Nanobody swaps against a bacterial Fido domain-containing protein

The target is a bacterial Fido domain-containing protein: MADKLFYLTVQDVLWINRQIVRRDTTFQFAKLEEATFYQYAYGDSHELLAQASRFLKGFLKMAPLGEGNEATAFVATMAFLSINGHTTTLRGEEAADWFRNLQDPRPALESVARPHPHGELHEVKPNVREHIANVLVRYAPAVEKLALATA

The starting nanobody, numbered sequentially along its chain: EVQLVESGGGLVQPGGSLRLSCAASGVTSRTIYPGWFRQAPGKGREFVATHELDGSGARTNYADSVKGRFTISRDNAGNSVYLQMNSLRAEDTAVYYCLFVILLSPIESDYRLYWGQGTQVTVSS

Predicted starting complex, target first:
Amino acid sequence: MADKLFYLTVQDVLWINRQIVRRDTTFQFAKLEEATFYQYAYGDSHELLAQASRFLKGFLKMAPLGEGNEATAFVATMAFLSINGHTTTLRGEEAADWFRNLQDPRPALESVARPHPHGELHEVKPNVREHIANVLVRYAPAVEKLALATA
Amino acid sequence: EVQLVESGGGLVQPGGSLRLSCAASGVTSRTIYPGWFRQAPGKGREFVATHELDGSGARTNYADSVKGRFTISRDNAGNSVYLQMNSLRAEDTAVYYCLFVILLSPIESDYRLYWGQGTQVTVSS
């Protein structure tokens, strides 16, 4: 099986943000596109957790959205893992604390990420929006906490 | 407007079984994403299960602590969600909450997270 990954689009990231803030937000397109590009393989970042780590770090540093960058980055990272057959051991509200206390995203993601038996469909493209919806349900308490802190 | 009512909690001995139900009213949307959470005393709400949206199983998730023991399901109409809990342990003692997520779409104007009121499950010998 090829090790090709599936990626969120800029439109997927915007859709995530809209679900979180429940309205359209302002953004700089070039910044958002660049922040979304951090998913892709680059340099020594050529496997899922390295790429997810780079995305998470880059997105938060760029903060490309007018509001909800923290919660959007969290959901987008979990959705990126999910469309590539991975889930986490994070259980609920503590995922918000885990996310905010990240010092280095790579080891933090490695400590919680786990393969999902039914998440890798090499013959069929994942339904990205259904994966995002399941992430929003699974991590709802954390997303609620992260959305409140975006002052 | 959406209202969720959990039922089926109670006191059970270790190794026993319970089936929780979550009945939704006021749901006119066809696209709802159900889940179950639980909250033990002194802890935050933690994830238990999300319902599979298709037959692939890729979108059904269980907390590691409940895999193989709990099964989430949904009736044909989609307005009721169930959690079958088998081989119960003392650590499963908690208030169990159902959650319906209704996502914003271009056509629908009133989407939100809806939490149930909770039902107590106590596993004690």

All structures and outcomes here are computed predictions, not measurements, and real binding may differ.

Q: The first mutant combines P34V in CDR1 with R59N in CDR2. The binder's P34 grazes target V137, while its R59 has no stable partner. Is this mutant predicted to bind more weakly or more strongly?

A: Much more weakly, it appears, and the starting design remains the parent. No reliable bound structure emerges. Losing the proline may change the shape of CDR1, but the two swaps cannot be judged separately.

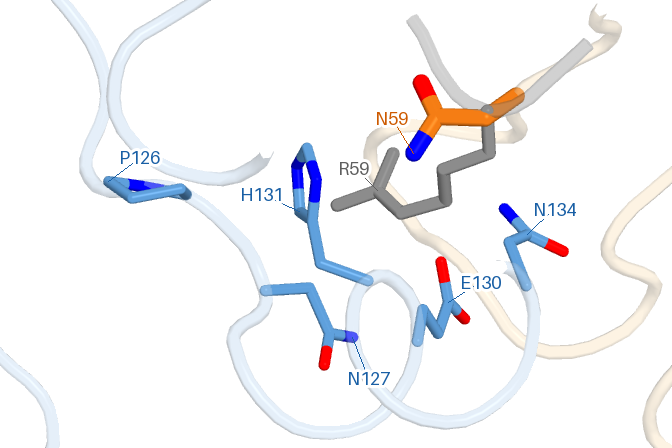
R59N near target E130, H131 and N134, with the old side chain gray, the new one orange and target residues blue. These views use one predicted model apiece and draw its polar contacts as dashes; only those that persist from model to model count as bonds in the text.

Q: The binder's L103, in CDR3, makes no lasting contact with the target. Would L103E hurt the predicted grip?

A: No, it is expected to improve it, and this mutant becomes the parent. E103 has no lasting contact either, so the contacts do not explain the gain. Glutamate may simply suit a water-exposed spot better than leucine does.

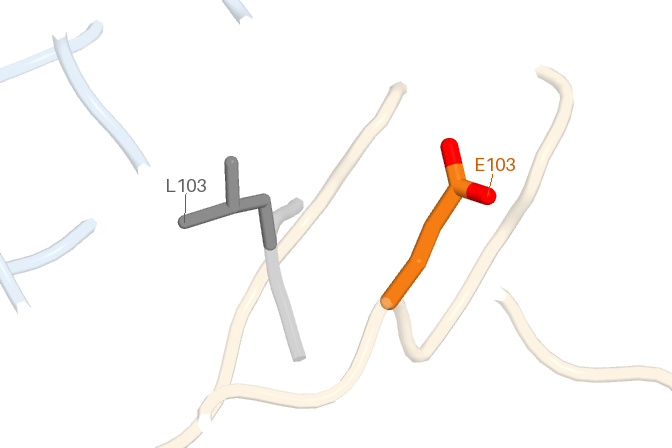
L103E, with no target residue close enough to be drawn.

Q: In this parent, CDR3 residue Y111 rests against target W15 and A133 and makes backbone hydrogen bonds to target Q19 and R22. Would Y111S help or hurt the modelled interaction?

A: Hurt, and badly, so the swap is dropped. The nanobody can no longer be placed with confidence. Serine offers the same backbone groups, which suggests that what is missed is the bulky side chain covering W15 and A133.

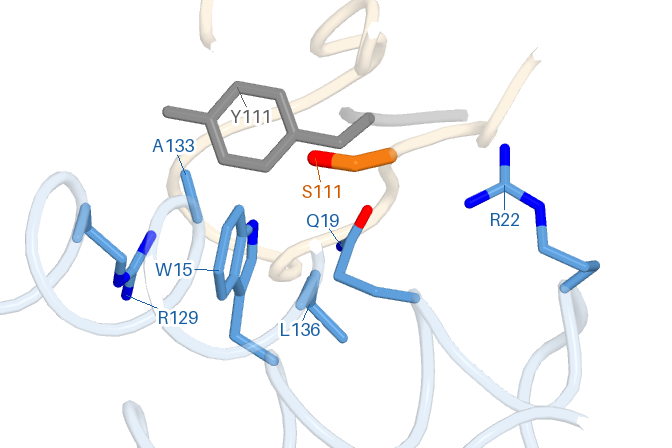
Y111S among target W15, Q19, R22 and A133.

Q: Further along CDR3, L113 sits against A140 on a target helix. How would you characterise the predicted outcome of L113H?

A: Severely impaired binding in the prediction, with no dependable arrangement of the two proteins. The parent keeps L113. Alanine presents only a methyl group, which probably suits leucine better than a polar histidine ring.

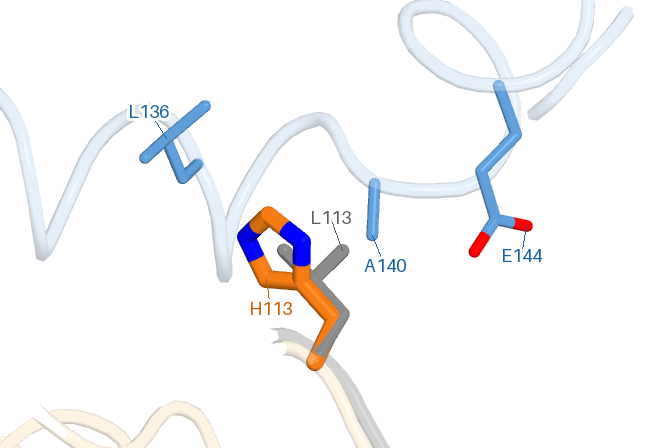
L113H beside target L136, A140 and E144.

Q: The binder's G35, in CDR1, lies just within reach of target V137. In your view, does G35E make the modelled binder stick better?

A: No, predicted binding is far worse, and G35 stays. There is no trustworthy complex to inspect. Glutamate would bring both bulk and charge next to a hydrophobic valine, where there may be little room for either.

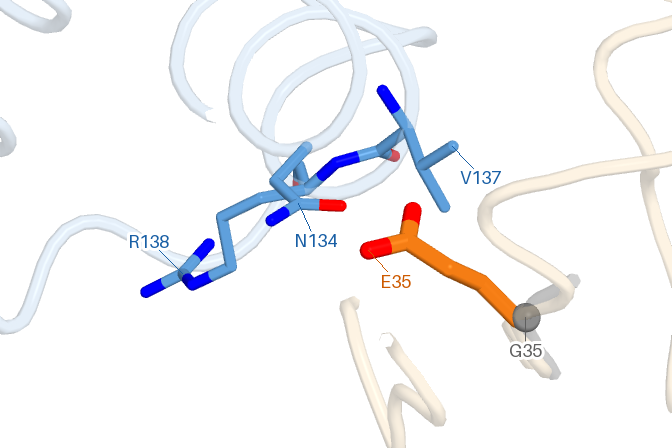
G35E near target N134, V137 and R138.

Q: CDR2 residue L53 brushes target E130 and N134, and CDR3 residue E108 makes a backbone hydrogen bond to target W15. Could L53Y with E108W weaken the predicted interaction?

A: Yes, it is expected to weaken it greatly, and neither swap is kept. The prediction settles on no clear binding mode. Either large ring might crowd the interface or redirect its loop, but the pair does not reveal which.

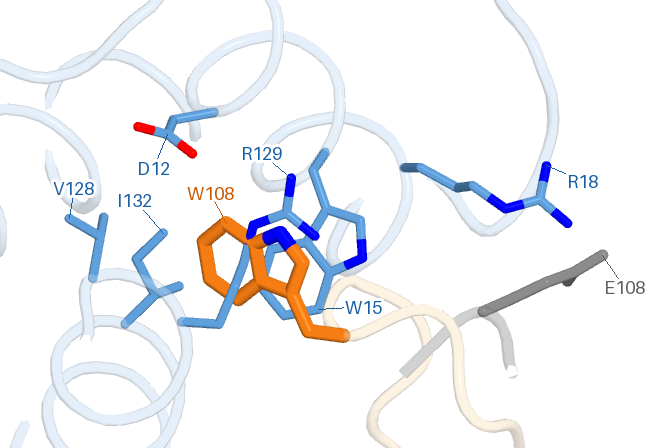
E108W near target W15, R18 and R129.

Q: The binder's T50, in CDR2, leans on target V137, while its S109, in CDR3, skims target W15 and Q19. Is the mutant with T50D and S109D a weaker or stronger partner in the prediction?

A: Far weaker, it appears, with no convincing placement, so the parent stands. A carboxylate against V137 would be costly to strip of water, making T50D a plausible cause, though S109D may contribute.

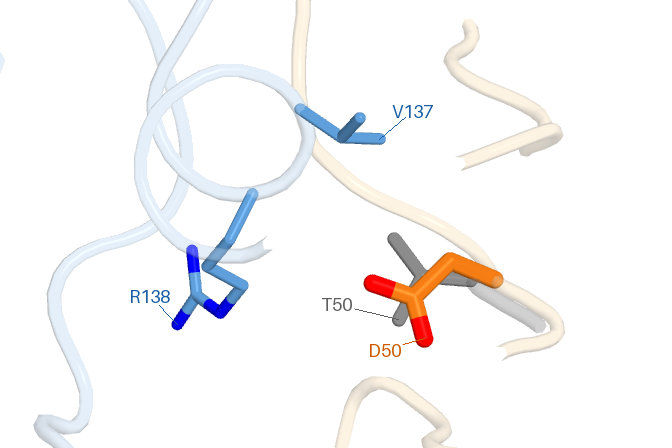
T50D beside target V137 and R138.

Q: The binder's T50 and L113 contact target V137 and A140, respectively. Would T50W with L113Y hurt the computed grip?

A: Yes, computed binding falls sharply, and both swaps are discarded. How this mutant would sit on the target is uncertain. These close contacts along the target helix may lack space for large aromatic rings, although neither swap is tested alone.

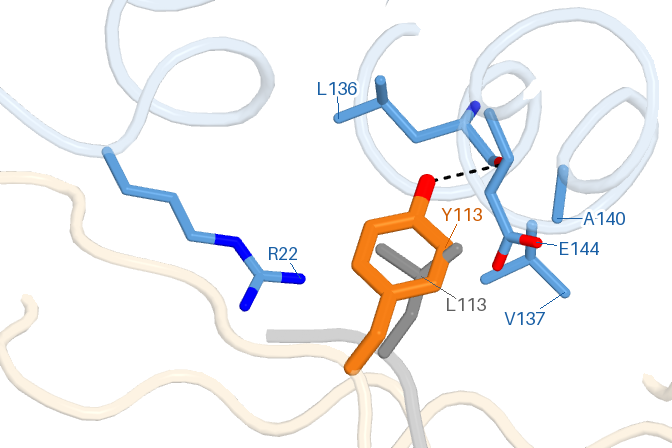
L113Y with target L136, V137, A140 and E144.

Q: The binder's G35 only just reaches target V137, and its D54, in CDR2, lightly touches target E130. Would G35V with D54Y help or hurt the predicted interaction?

A: Hurt, by a wide margin, and the parent is unchanged. No well-defined complex results. Both glutamate and valine at position 35 now accompany large losses, hinting that size is the problem there, but this pair leaves the effect of D54Y unknown.

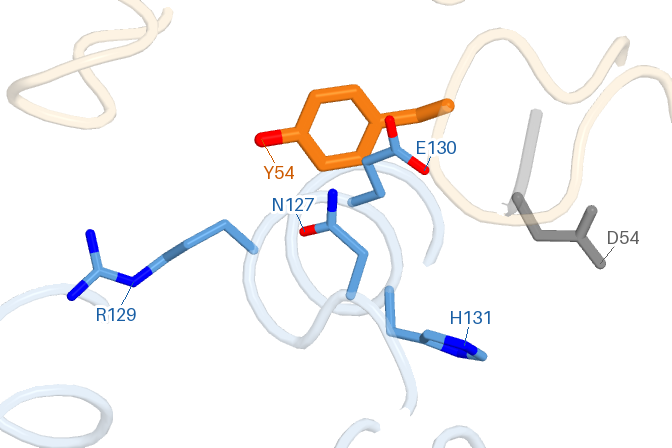
D54Y near target N127, E130 and H131.

Q: In CDR3, S109 skims target W15 and Q19, while Y111 lies against target W15 and A133 and bonds through its backbone to Q19 and R22. What binding outcome is predicted for S109G with Y111L?

A: Improved binding is predicted, and this mutant becomes the parent. G109 keeps the same light contacts. L111 fits against W15, Q19 and A133 and retains the backbone bond to Q19, though not the one to R22. Leucine seems to supply the nonpolar bulk that serine lacks, and glycine may ease the loop's turn. Either swap, or both, could account for the gain.

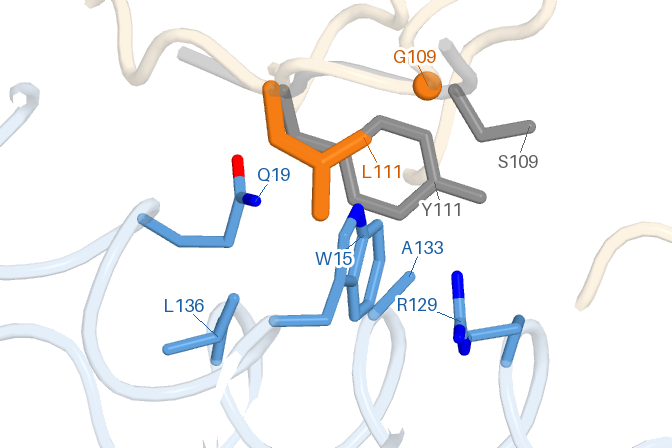
Y111L and S109G with target W15, Q19 and A133.

Q: The binder's D110 forms a salt bridge with target R18, and its neighbour L111 covers target W15, Q19 and A133. Does D110H with L111T make the binder stick better in the prediction?

A: No, modelled binding is much worse, and the pair is set aside. The nanobody's position becomes unreliable. Histidine gives up the negative charge facing R18, and threonine is shorter and more polar than leucine, so either loss could matter.

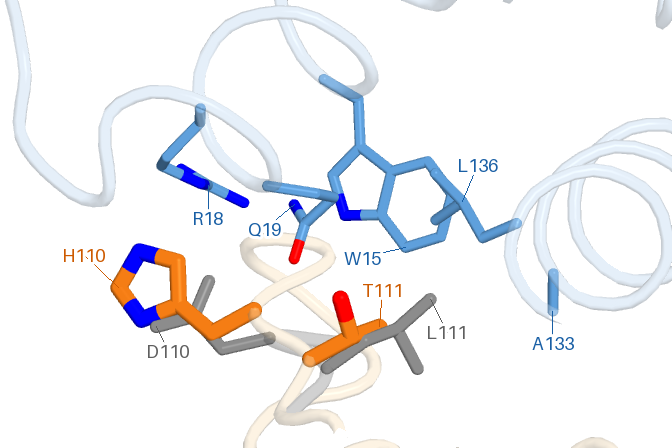
L111T and D110H near target W15, R18, Q19 and A133.

Q: The binder's P34 has a glancing contact with target V137, and its D110 pairs with target R18. Could P34E with D110L weaken the modelled interaction?

A: Yes, a large loss is predicted, and neither swap goes forward. No credible bound structure is found. One swap puts charge near a nonpolar patch and the other removes a salt bridge partner. Both positions feature in earlier losses, but never alone.

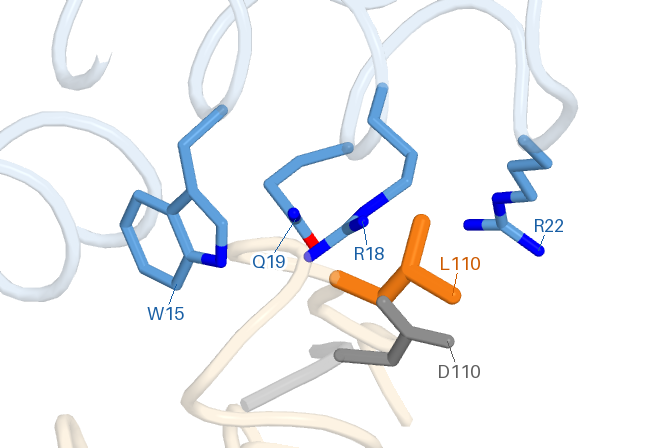
D110L near target W15, R18, Q19 and R22.

Q: In CDR2, A58 has no regular partner and R59 grazes target H131. Is the mutant with A58Q and R59K expected to be a weaker or stronger partner?

A: Apparently neither, so the parent is retained. Q58 reaches target H116, K59 makes no stable contact, and the binder's N61 loses its hydrogen bond to H116. One contact with that histidine may simply replace another.

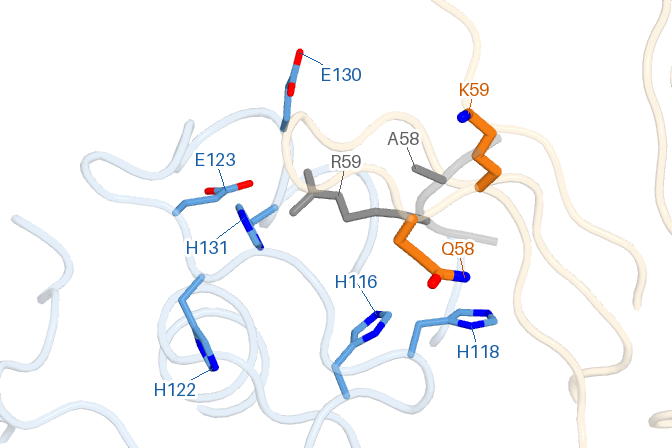
R59K and A58Q with target H116, H118 and H131.

Q: In the current parent, CDR2 residue L53 makes only faint contact with target E130. Would L53P hurt the predicted grip?

A: No, binding is expected to hold steady, and the swap is not adopted. P53 brushes target E130 and N134. Elsewhere, binder Y33 gains contact with N134, while binder N61 loses its bond to target H116. The loop seems to tolerate proline, perhaps because this leucine contributes little.

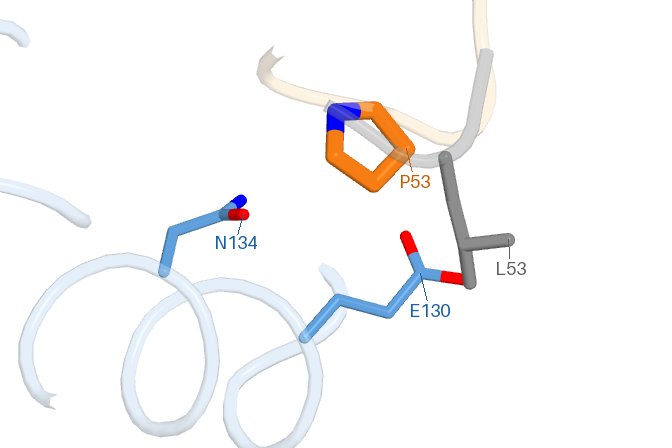
L53P beside target E130 and N134.

Q: CDR1 residue Y33 rests on target A133, and CDR3 residue L111 meets target W15, Q19 and A133. Would Y33I with L111H help or hurt the computed interaction?

A: Hurt, so the parent stays. I33 touches A133 and target V137. H111 keeps the backbone bond to Q19 but packs only against W15. Binder R45 gains a salt bridge with target E93, while binder F47 and N61 lose their contacts with target R138 and H116. Poorer nonpolar coverage at 111 would fit the serine and threonine mutants, though Y33I may share the blame.

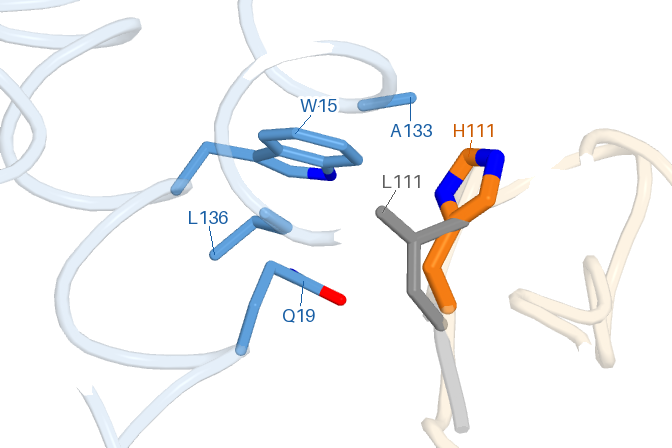
L111H with target W15, Q19, A133 and L136.

Q: In CDR3, E108 now only grazes target W15, and L113 lightly touches target A140 and E144. How does predicted binding change with E108D and L113M?

A: It is essentially unchanged, and the pair is not carried forward. D108 makes a backbone hydrogen bond to W15, and M113 lies across target L136, A140 and E144. Binder R59 also meets target H118, and binder D110 bonds to target Q19. Flexible, nonpolar methionine seems a fair substitute for leucine, yet the added contacts bring no clear predicted benefit.

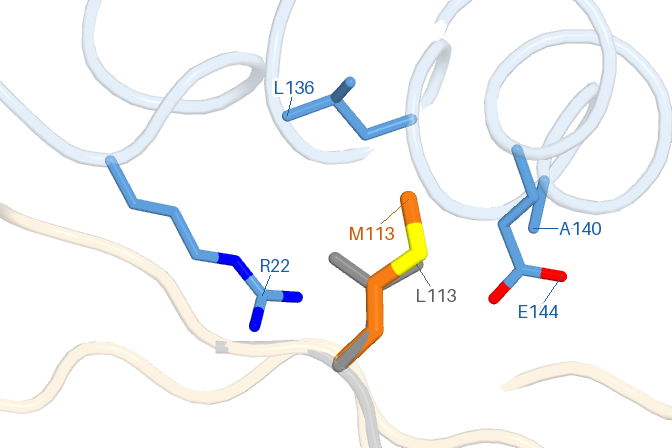
L113M with target L136, A140 and E144.

Q: Neither D54 nor G55, both in CDR2, holds a consistent target contact in this parent. Would you expect D54Y with G55D to make the binder stick better?

A: Yes, predicted binding improves, and this mutant becomes the parent. Y54 nestles among target L121, E130, H131 and N134. D55 touches E130 and makes a backbone hydrogen bond to it, despite their like charges. Binder Y33 gains contact with N134, and binder E52 bonds to target H116 as binder N61 lets go of it. The bridge from binder D110 to target R18 is lost.

The tyrosine plausibly fills an underused patch, although its effect is not isolated from G55D. Its presence here also points to G35V as the likelier culprit in their earlier pairing.

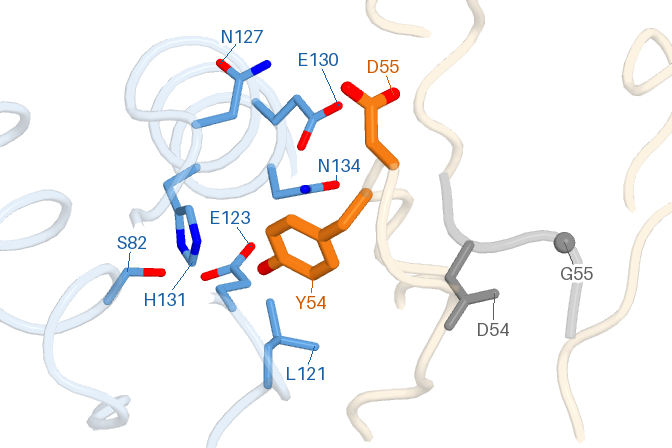
D54Y and G55D among target L121, E130, H131 and N134.

Q: The neighbouring CDR2 residue, S56, brushes target L121 and E123. Could S56G weaken the modelled interaction?

A: Unlikely; it is predicted to stay similar, and the parent keeps S56. G56 has no persistent contact, while binder D110 regains its salt bridge with target R18. The serine side chain appears to add little.

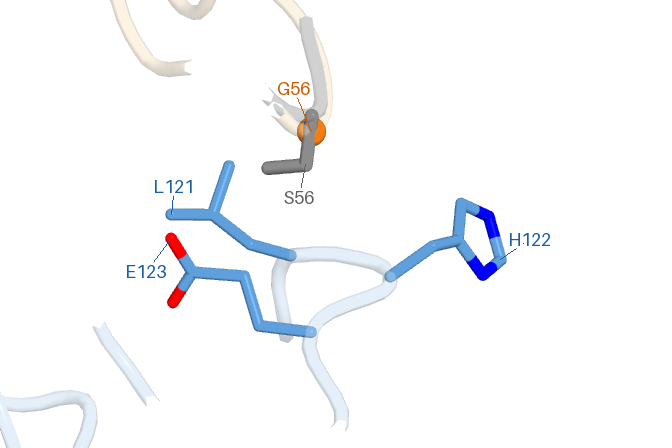
S56G near target L121, H122 and E123.

The best design overall carries L103E, S109G, Y111L, D54Y and G55D, and is predicted to bind far better than the start: EVQLVESGGGLVQPGGSLRLSCAASGVTSRTIYPGWFRQAPGKGREFVATHELYDSGARTNYADSVKGRFTISRDNAGNSVYLQMNSLRAEDTAVYYCLFVIELSPIEGDLRLYWGQGTQVTVSS

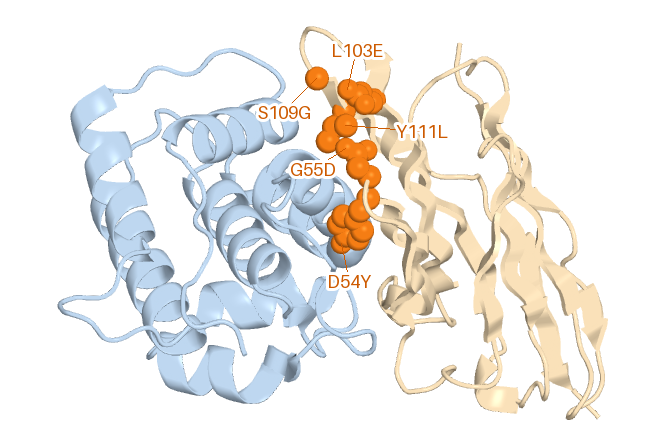
The whole final complex, with the target pale blue, the binder pale orange and side chains that differ from the start as orange spheres.

The predictions favor a binder that covers the target's helical stretch from A133 to P141 with uncharged, closely fitting side chains. Binder T50, L99 and V101 meet target V137, and binder Y33 meets target A133 and N134. In the binder's framework, F37 and W115 cover target P141, while R45 and F47 pair backbone to backbone with target E93 and R91. No swap tests those framework contacts.

In CDR3, they favor a sizeable hydrophobic residue at 111 against target W15 and A133, with leucine alongside G109 faring best. Leucine or methionine suits 113, and glutamate is preferred to leucine at 103. An acid at 110 can pair with target R18 or, in the final complex, R22. In CDR2, the favored combination is Y54 with D55, engaging the patch around target E130.

The predictions argue against serine at 111, histidine at 113 and added bulk at G35. Less firmly, since the evidence comes from paired swaps, they discourage threonine or histidine at 111, charge or a large ring at 50, aromatics at both 53 and 108, and replacing P34 or D110.